The site on this target poses a mixed chemical problem. Its largely helical surface sets exposed leucines among acidic and basic side chains, so a binder must cover greasy patches without stranding charges away from water. The target is an Mrr-like N-terminal domain-containing restriction system protein from a Poribacteria bacterium, and the binder is a nanobody.

Target sequence: MNQARLPTKAQLEDKIIEVLLKNRLKNGRDAYMSGPNIGRKIGTYRQPYNTRASDPLSRIHYDILRRLKNEGRVEHSERIGWRLTETEYNGLTLNE

Starting nanobody: QVQLQESGGGLVQAGGSLRLSCAASGNSLLLLAMGWYRQAPGKEREFVAAIGFQNRTKYADSVKGRFTISRDNAKNTVYLQMNSLKPEDTAVYYCASRFTRYWGQGTQVTVSS

The predicted pose of the binder on its target:
Amino acid sequence: MNQARLPTKAQLEDKIIEVLLKNRLKNGRDAYMSGPNIGRKIGTYRQPYNTRASDPLSRIHYDILRRLKNEGRVEHSERIGWRLTETEYNGLTLNE
Amino acid sequence: QVQLQESGGGLVQAGGSLRLSCAASGNSLLLLAMGWYRQAPGKEREFVAAIGFQNRTKYADSVKGRFTISRDNAKNTVYLQMNSLKPEDTAVYYCASRFTRYWGQGTQVTVSS
């Protein structure tokens, strides 16, 4: 198995933005993605049942999502999940 | 991690053309929102051109009609075709991704009269 370098927080951040962009493009503006599903898609999930807060890698995407939210790049809807803000999406597509 | 490398700069006479390239390593979707900026000595860095996800483009008024931004997703490369160059276009040109988060090191363009 090829041993790639461990992803940096910046690389994981970019992957999160990519995943949420793909989700919006496929499923529309109102589509969200759950925190656990984001973790699986960006590859931070190391064990089949490691959705508990006790594994630091299981939580790293939540730390990144919180930072992105504070920067106005993603938004969270309680019990639904995460999506790009309109500002972030419009910047990526130049729709403004 | 994303790394950006500009190339294609140089010395050119007024009225001439150059094509700048910005090669990116990393996530290819980050190239969907790329831009070119320039900075002349003693001046603030200014926007030149941008290209977005759906190939929408924007240009500074000073370069409209003369410069064209494009990209080649297979090569992870964004281009700036600069025609009808003027001495006022002399600057270090930088490429950047997504809200200027990642910057290249710059390439010098010098337009002699």

Numbering runs sequentially along each chain, without an antibody scheme. All structures and binding changes here come from a computational model, and none is measured. Each step modifies the baseline, the best design so far, and is compared with it.

## Step 1: F53->K

In the binder's CDR2, F53 rests against target L25 and T93, and its backbone hydrogen-bonds to that of target L92. Lysine here is predicted to be harmful. No reliable pose emerges, though a charge is plausibly a poor replacement for a ring lying on leucine.

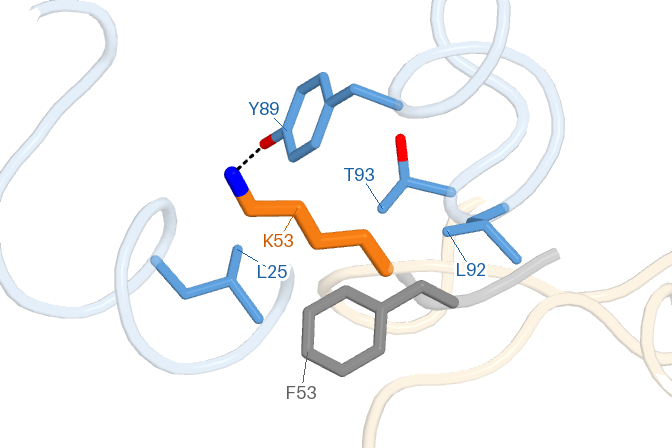
F53->K near target L25, L92 and T93, with the old side chain gray, the new one orange and target residues blue. These views use one predicted model apiece and draw its polar contacts as dashes; the description keeps to bonds found in a majority of the models.

## Step 2: R98->I

R98, in the binder's CDR3, has no consistent contact with the target. The isoleucine variant is predicted to bind worse. Its placement is too uncertain for contacts to explain why.

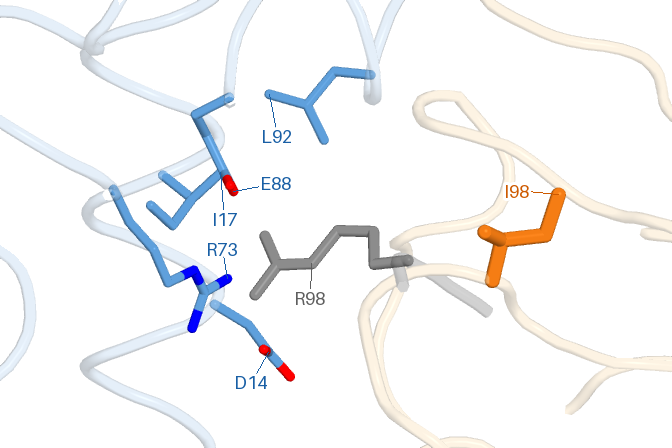
R98->I with target D14, I17, R73, E88 and L92.

## Step 3: F99->N

The neighboring F99 lies against target E88 and G91. Asparagine is predicted to boost binding, and it enters the baseline.

N99 only grazes target D14, but the nanobody repositions. Binder L29 gains a backbone hydrogen bond to target E18, binder R101 meets target D14, and the backbone bond of F53 moves to target T93, while binder A33 leaves target L92. Removing the ring may allow a better overall seating.

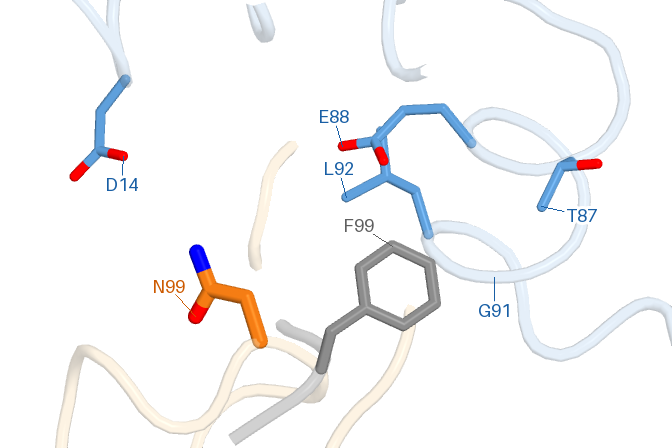
F99->N with target D14, E88, G91 and L92.

## Step 4: F53->Y, Q54->L, R98->Y

Binder F53 touches target L25 and T93, Q54 has no steady partner, and R98 brushes target G91. Together the substitutions are predicted to be helpful, and all are carried forward.

The pose moves again. Y53 hydrogen-bonds to target E18, covers L21 and L25, and restores the backbone bond to L92. L54 joins it on target L25. Y98 hydrogen-bonds to target R73 and E88 while lying across E88, G91 and L92. Binder L32 also settles onto target I17, E18 and L92, as L29 and R101 lose contacts. Tyrosine seems suited to this mixed surface, offering both a ring and a hydroxyl, but this step cannot apportion credit.

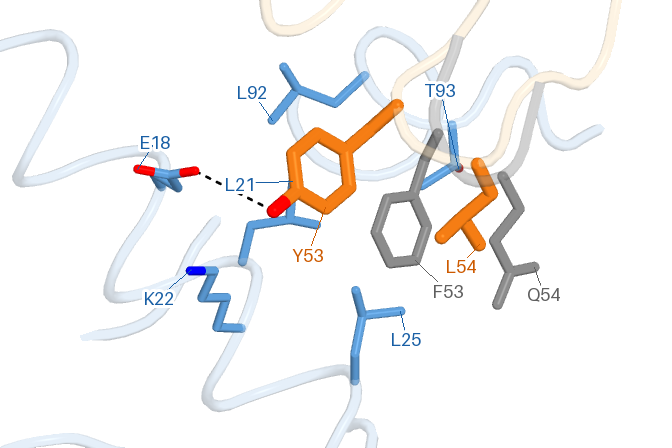
F53->Y and Q54->L near target E18, L21 and L25, with the old binder laid onto the new pose.

## Step 5: L32->P

In CDR1, binder L32 sits against target I17, E18 and L92. Proline is predicted to diminish binding, so leucine stays.

P32 touches target L21 and L92 but misses I17 and E18. Binder A50 also leaves target L94, and Y98 loses its bond to target R73. Proline's short reach and constrained backbone probably disturb the fit beyond its own position.

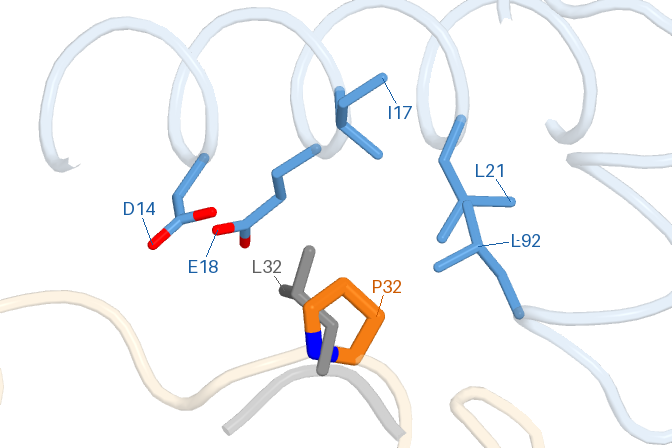
L32->P with target I17, E18, L21 and L92.

## Step 6: Y98->Q

Binder Y98 bonds to target R73 and E88 and covers G91 and L92. The change to glutamine is predicted to be harmless, with no gain either, and the baseline keeps tyrosine.

Q98 merely skims target D14, and binder R56 loses a hydrogen bond to target N95. The contacts do not explain this tolerance, which warns that a well-connected residue need not be essential.

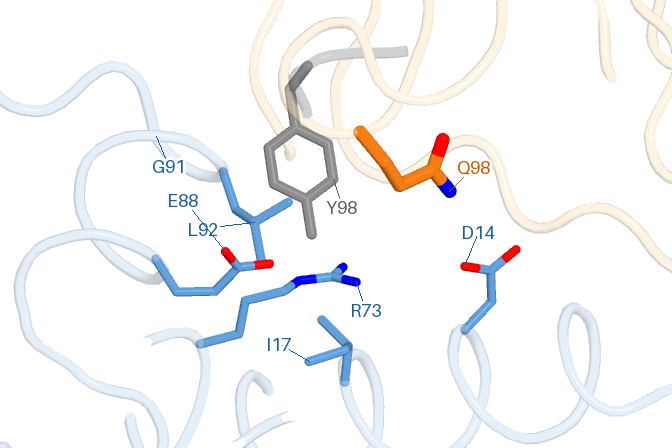
Y98->Q with target D14, R73, E88, G91 and L92.

## Step 7: Y53->F

This substitution removes the hydroxyl that links binder Y53 to target E18, leaving the ring that covers L21 and L25. The resulting design is predicted to bind worse and is dropped.

F53 retains the leucine contacts and the backbone bond to target L92. The E18 bond disappears, as does binder L32's contact with target I17. The hydroxyl therefore appears to matter, perhaps also by holding the nanobody in register.

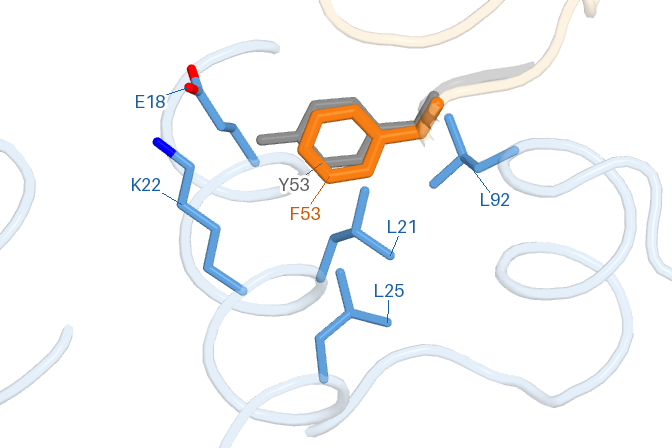
Y53->F with target E18, L21, L25 and L92.

## Step 8: S28->F, N55->G, R56->N

Binder S28 grazes target Q11, N55 has no regular partner, and R56 lies on target L94 while bonding to N95. This combination is predicted to be very harmful and is discarded.

F28 reaches target E18, G55 finds no steady contact, and N56 bonds to the backbone of target T93 and L94. Binder Y102 gains a bond to target D14, but Y98 loses its bonds to target R73 and E88, and A50 leaves target L94. No single substitution can be blamed from this step alone.

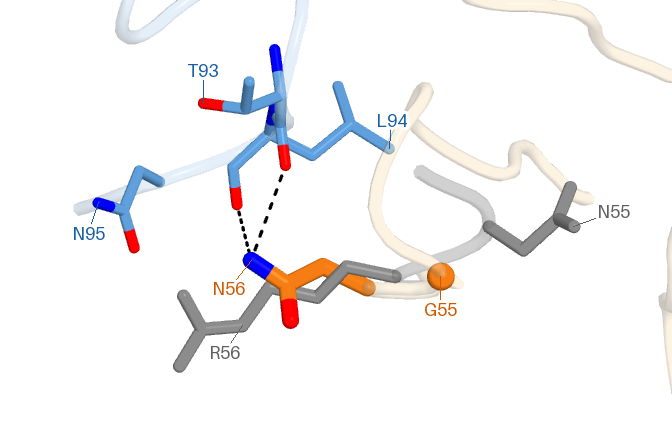
R56->N and N55->G with target T93, L94 and N95.

## Step 9: S28->V, Y53->S, Y102->H

Binder S28 and Y102 lightly touch the target around Q11 and D14, while Y53 engages target E18, L21 and L25. The variant is predicted to bind far worse, and the baseline stands.

V28 remains peripheral, and H102 bonds to target D14. S53 bonds to the backbone of target L92 but gives up tyrosine's other contacts. Given step 7, losing tyrosine is a likely contributor, though it is not isolated here.

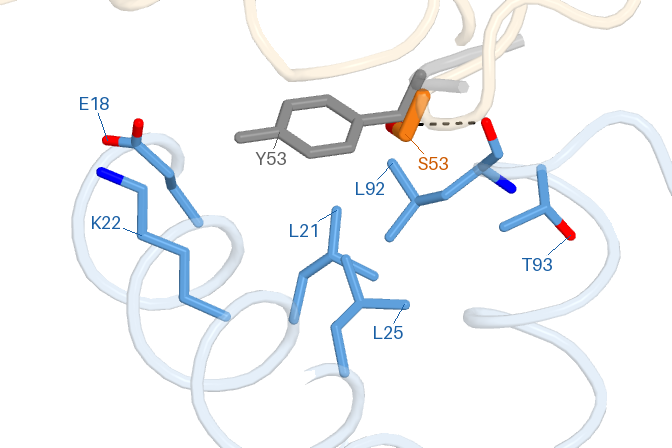
Y53->S with target E18, L21, L25 and L92.

## Step 10: R56->M, Y98->Q, N99->Y

Binder R56 contacts target L94 and N95, Y98 spans target R73, E88, G91 and L92, and N99 brushes target R73. Replacing them together is predicted to diminish binding sharply, so none is kept.

In a shifted pose, M56 rests on target T93, Q98 and Y99 make only glancing contacts, and binder L32 leaves target I17. Since Y98->Q alone was tolerated, suspicion falls on the methionine, the return of a ring at 99, or the combination.

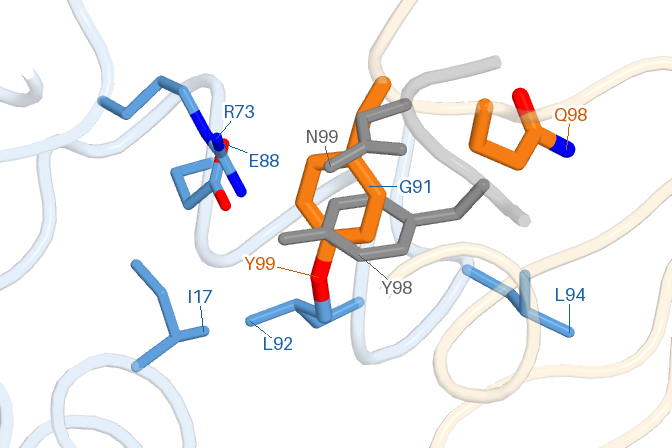
Y98->Q and N99->Y with target R73, E88, G91, L92 and L94.

## Step 11: L54->S

Binder L54 leans on target L25. Serine is predicted to be strongly harmful, and leucine remains.

S54 only skims target T93, and binder L32 again loses target I17. A small polar side chain probably cannot replace the water-excluding contact between leucines.

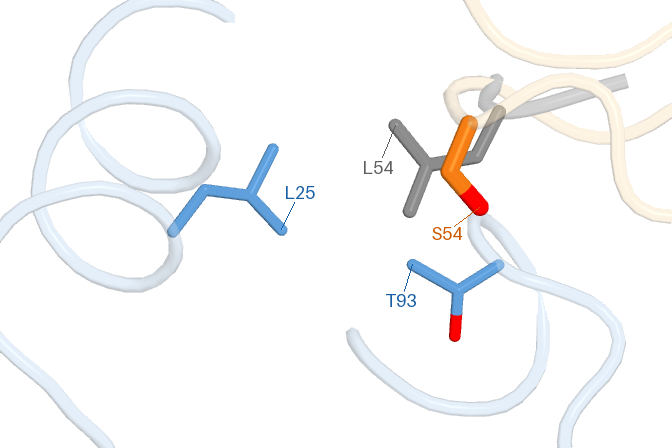
L54->S with target L25 and T93.

## Step 12: R56->N

Binder R56, which lies on target L94 and bonds to N95, now changes alone. With asparagine the nanobody is predicted to bind better, and this becomes the baseline.

N56 keeps the L94 contact and hydrogen-bonds to the backbone of target T93, although binder R101 loses a salt bridge with target E13. A short amide may reach that backbone with less flexibility to surrender than arginine. The same substitution appeared in step 8, where its companions may have masked a benefit.

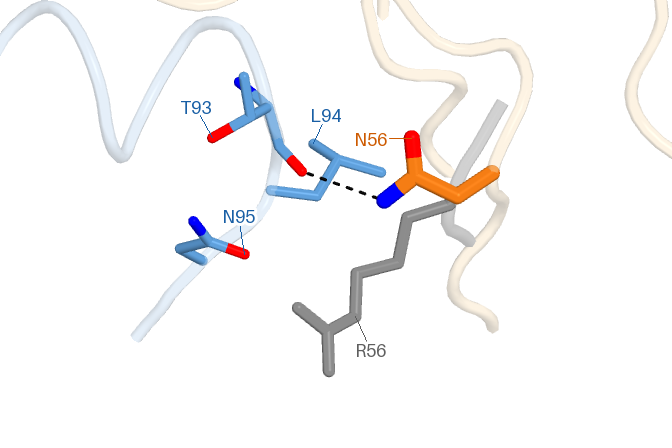
R56->N with target T93, L94 and N95.

## Step 13: L29->V

In CDR1, binder L29 just reaches target D14. Valine is predicted to leave binding about the same and is not adopted. It grazes target Q11 and D14, suggesting an edge position where neither side chain buries much.

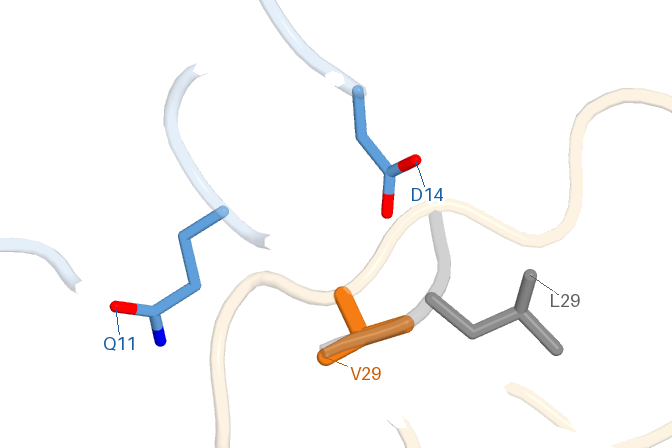
L29->V with target Q11 and D14.

## Step 14: S28->N

Binder S28 lightly touches target Q11 and D14. The substitution is predicted to be essentially neutral, so serine stays.

N28 still brushes target D14. Binder R101 regains its salt bridge with target E13 but nears the like-charged R67, while binder L30 leaves target D14 and K15, and L32 trades target I17 for D14. These changes may roughly cancel.

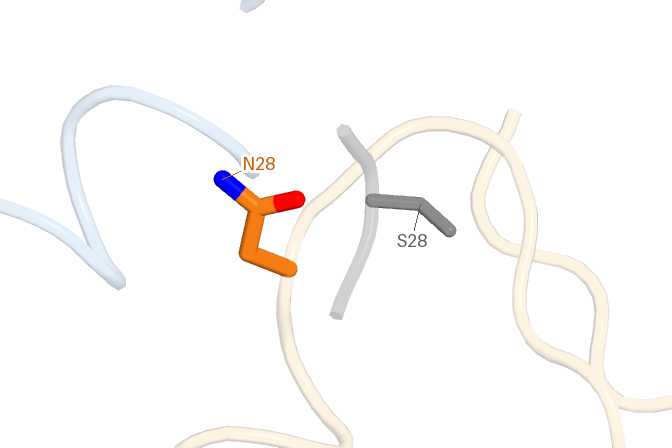
S28->N with the old binder laid onto the new pose and no target residue close enough to draw.

## Step 15: N55->G

Binder N55 sits between L54 and N56 without steadily touching the target. Glycine is predicted to diminish binding greatly and is rejected.

G55 has no steady contact either, yet binder L30 loses target D14 and K15, and L32 loses target I17. Similar losses were tolerated in step 14, so they are a poor explanation. Glycine may instead loosen CDR2, which could also help account for step 8.

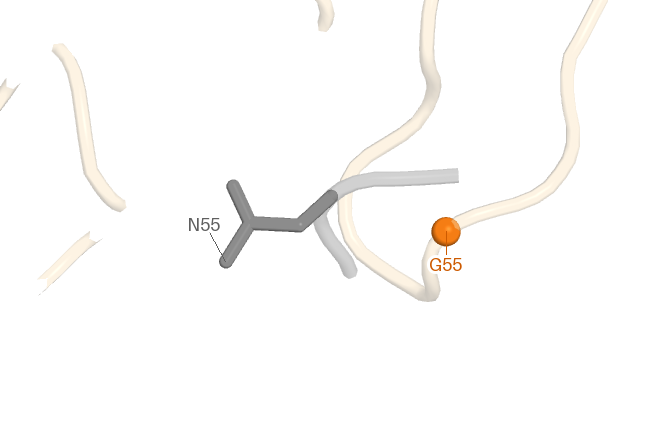
N55->G, with no target residue close enough to draw.

## Step 16: L32->F, A50->N, Y53->F

Binder L32 contacts target I17, E18 and L92, A50 touches target L94, and Y53 engages target E18, L21 and L25. This design is predicted to bind much worse and is set aside.

The pose shifts. N50 still meets target L94, but F32 and F53 both lose target E18, as binder R101 loses a salt bridge with target E71. Removing the hydroxyl probably contributes, as in step 7, while the other substitutions' shares are unknown.

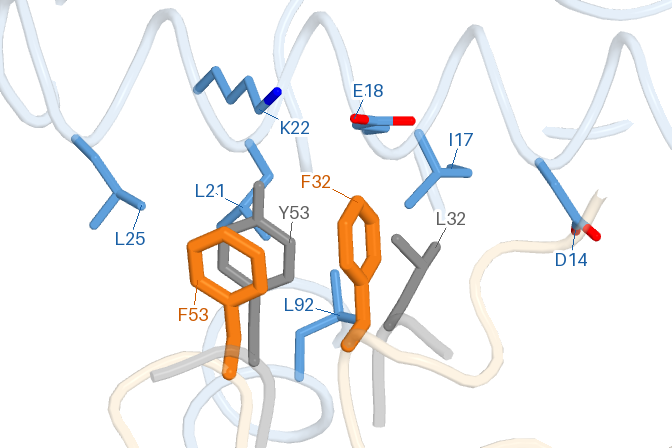
Y53->F and L32->F with target I17, E18, L21, L25 and L92.

## What this target wants

The best design is the step 12 baseline, carrying F53->Y, Q54->L, R56->N, R98->Y and F99->N. It is predicted to bind far better than the start, with moderate confidence in the modelled interface.

Final nanobody: QVQLQESGGGLVQAGGSLRLSCAASGNSLLLLAMGWYRQAPGKEREFVAAIGYLNNTKYADSVKGRFTISRDNAKNTVYLQMNSLKPEDTAVYYCASYNTRYWGQGTQVTVSS

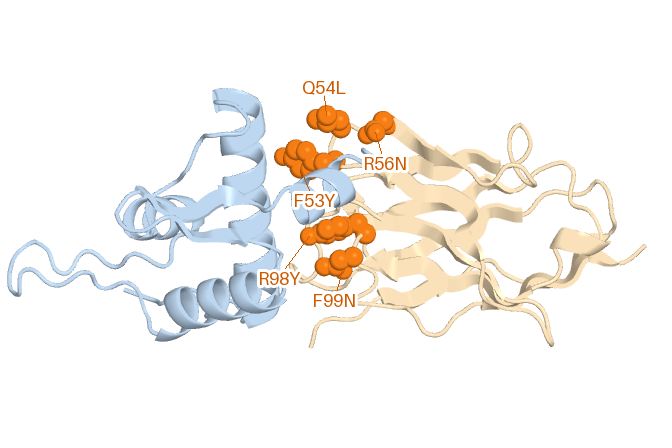
The final complex, with the target pale blue, the binder pale orange and side chains that differ from the start as orange spheres.

The predictions favor hydrophobic cover for the target's I17, L21, L25 and L92, with polar groups alongside. On the binder, that means leucine at 32 and 54, and tyrosine at 53 to cover leucines while bonding to target E18. A short amide at 56 suits the target backbone at T93, with binder A50 and K58 also resting on target L94 and K58 pairing with target E96.

In CDR3, the predictions prefer asparagine to phenylalanine at 99 and accept tyrosine or glutamine at 98. Binder positions 28 and 29 tolerate the modest single changes tried. The predictions argue against proline at 32, lysine or phenylalanine at 53, serine at 54, isoleucine at 98, and glycine at 55, a position that appears to matter without steadily touching the target.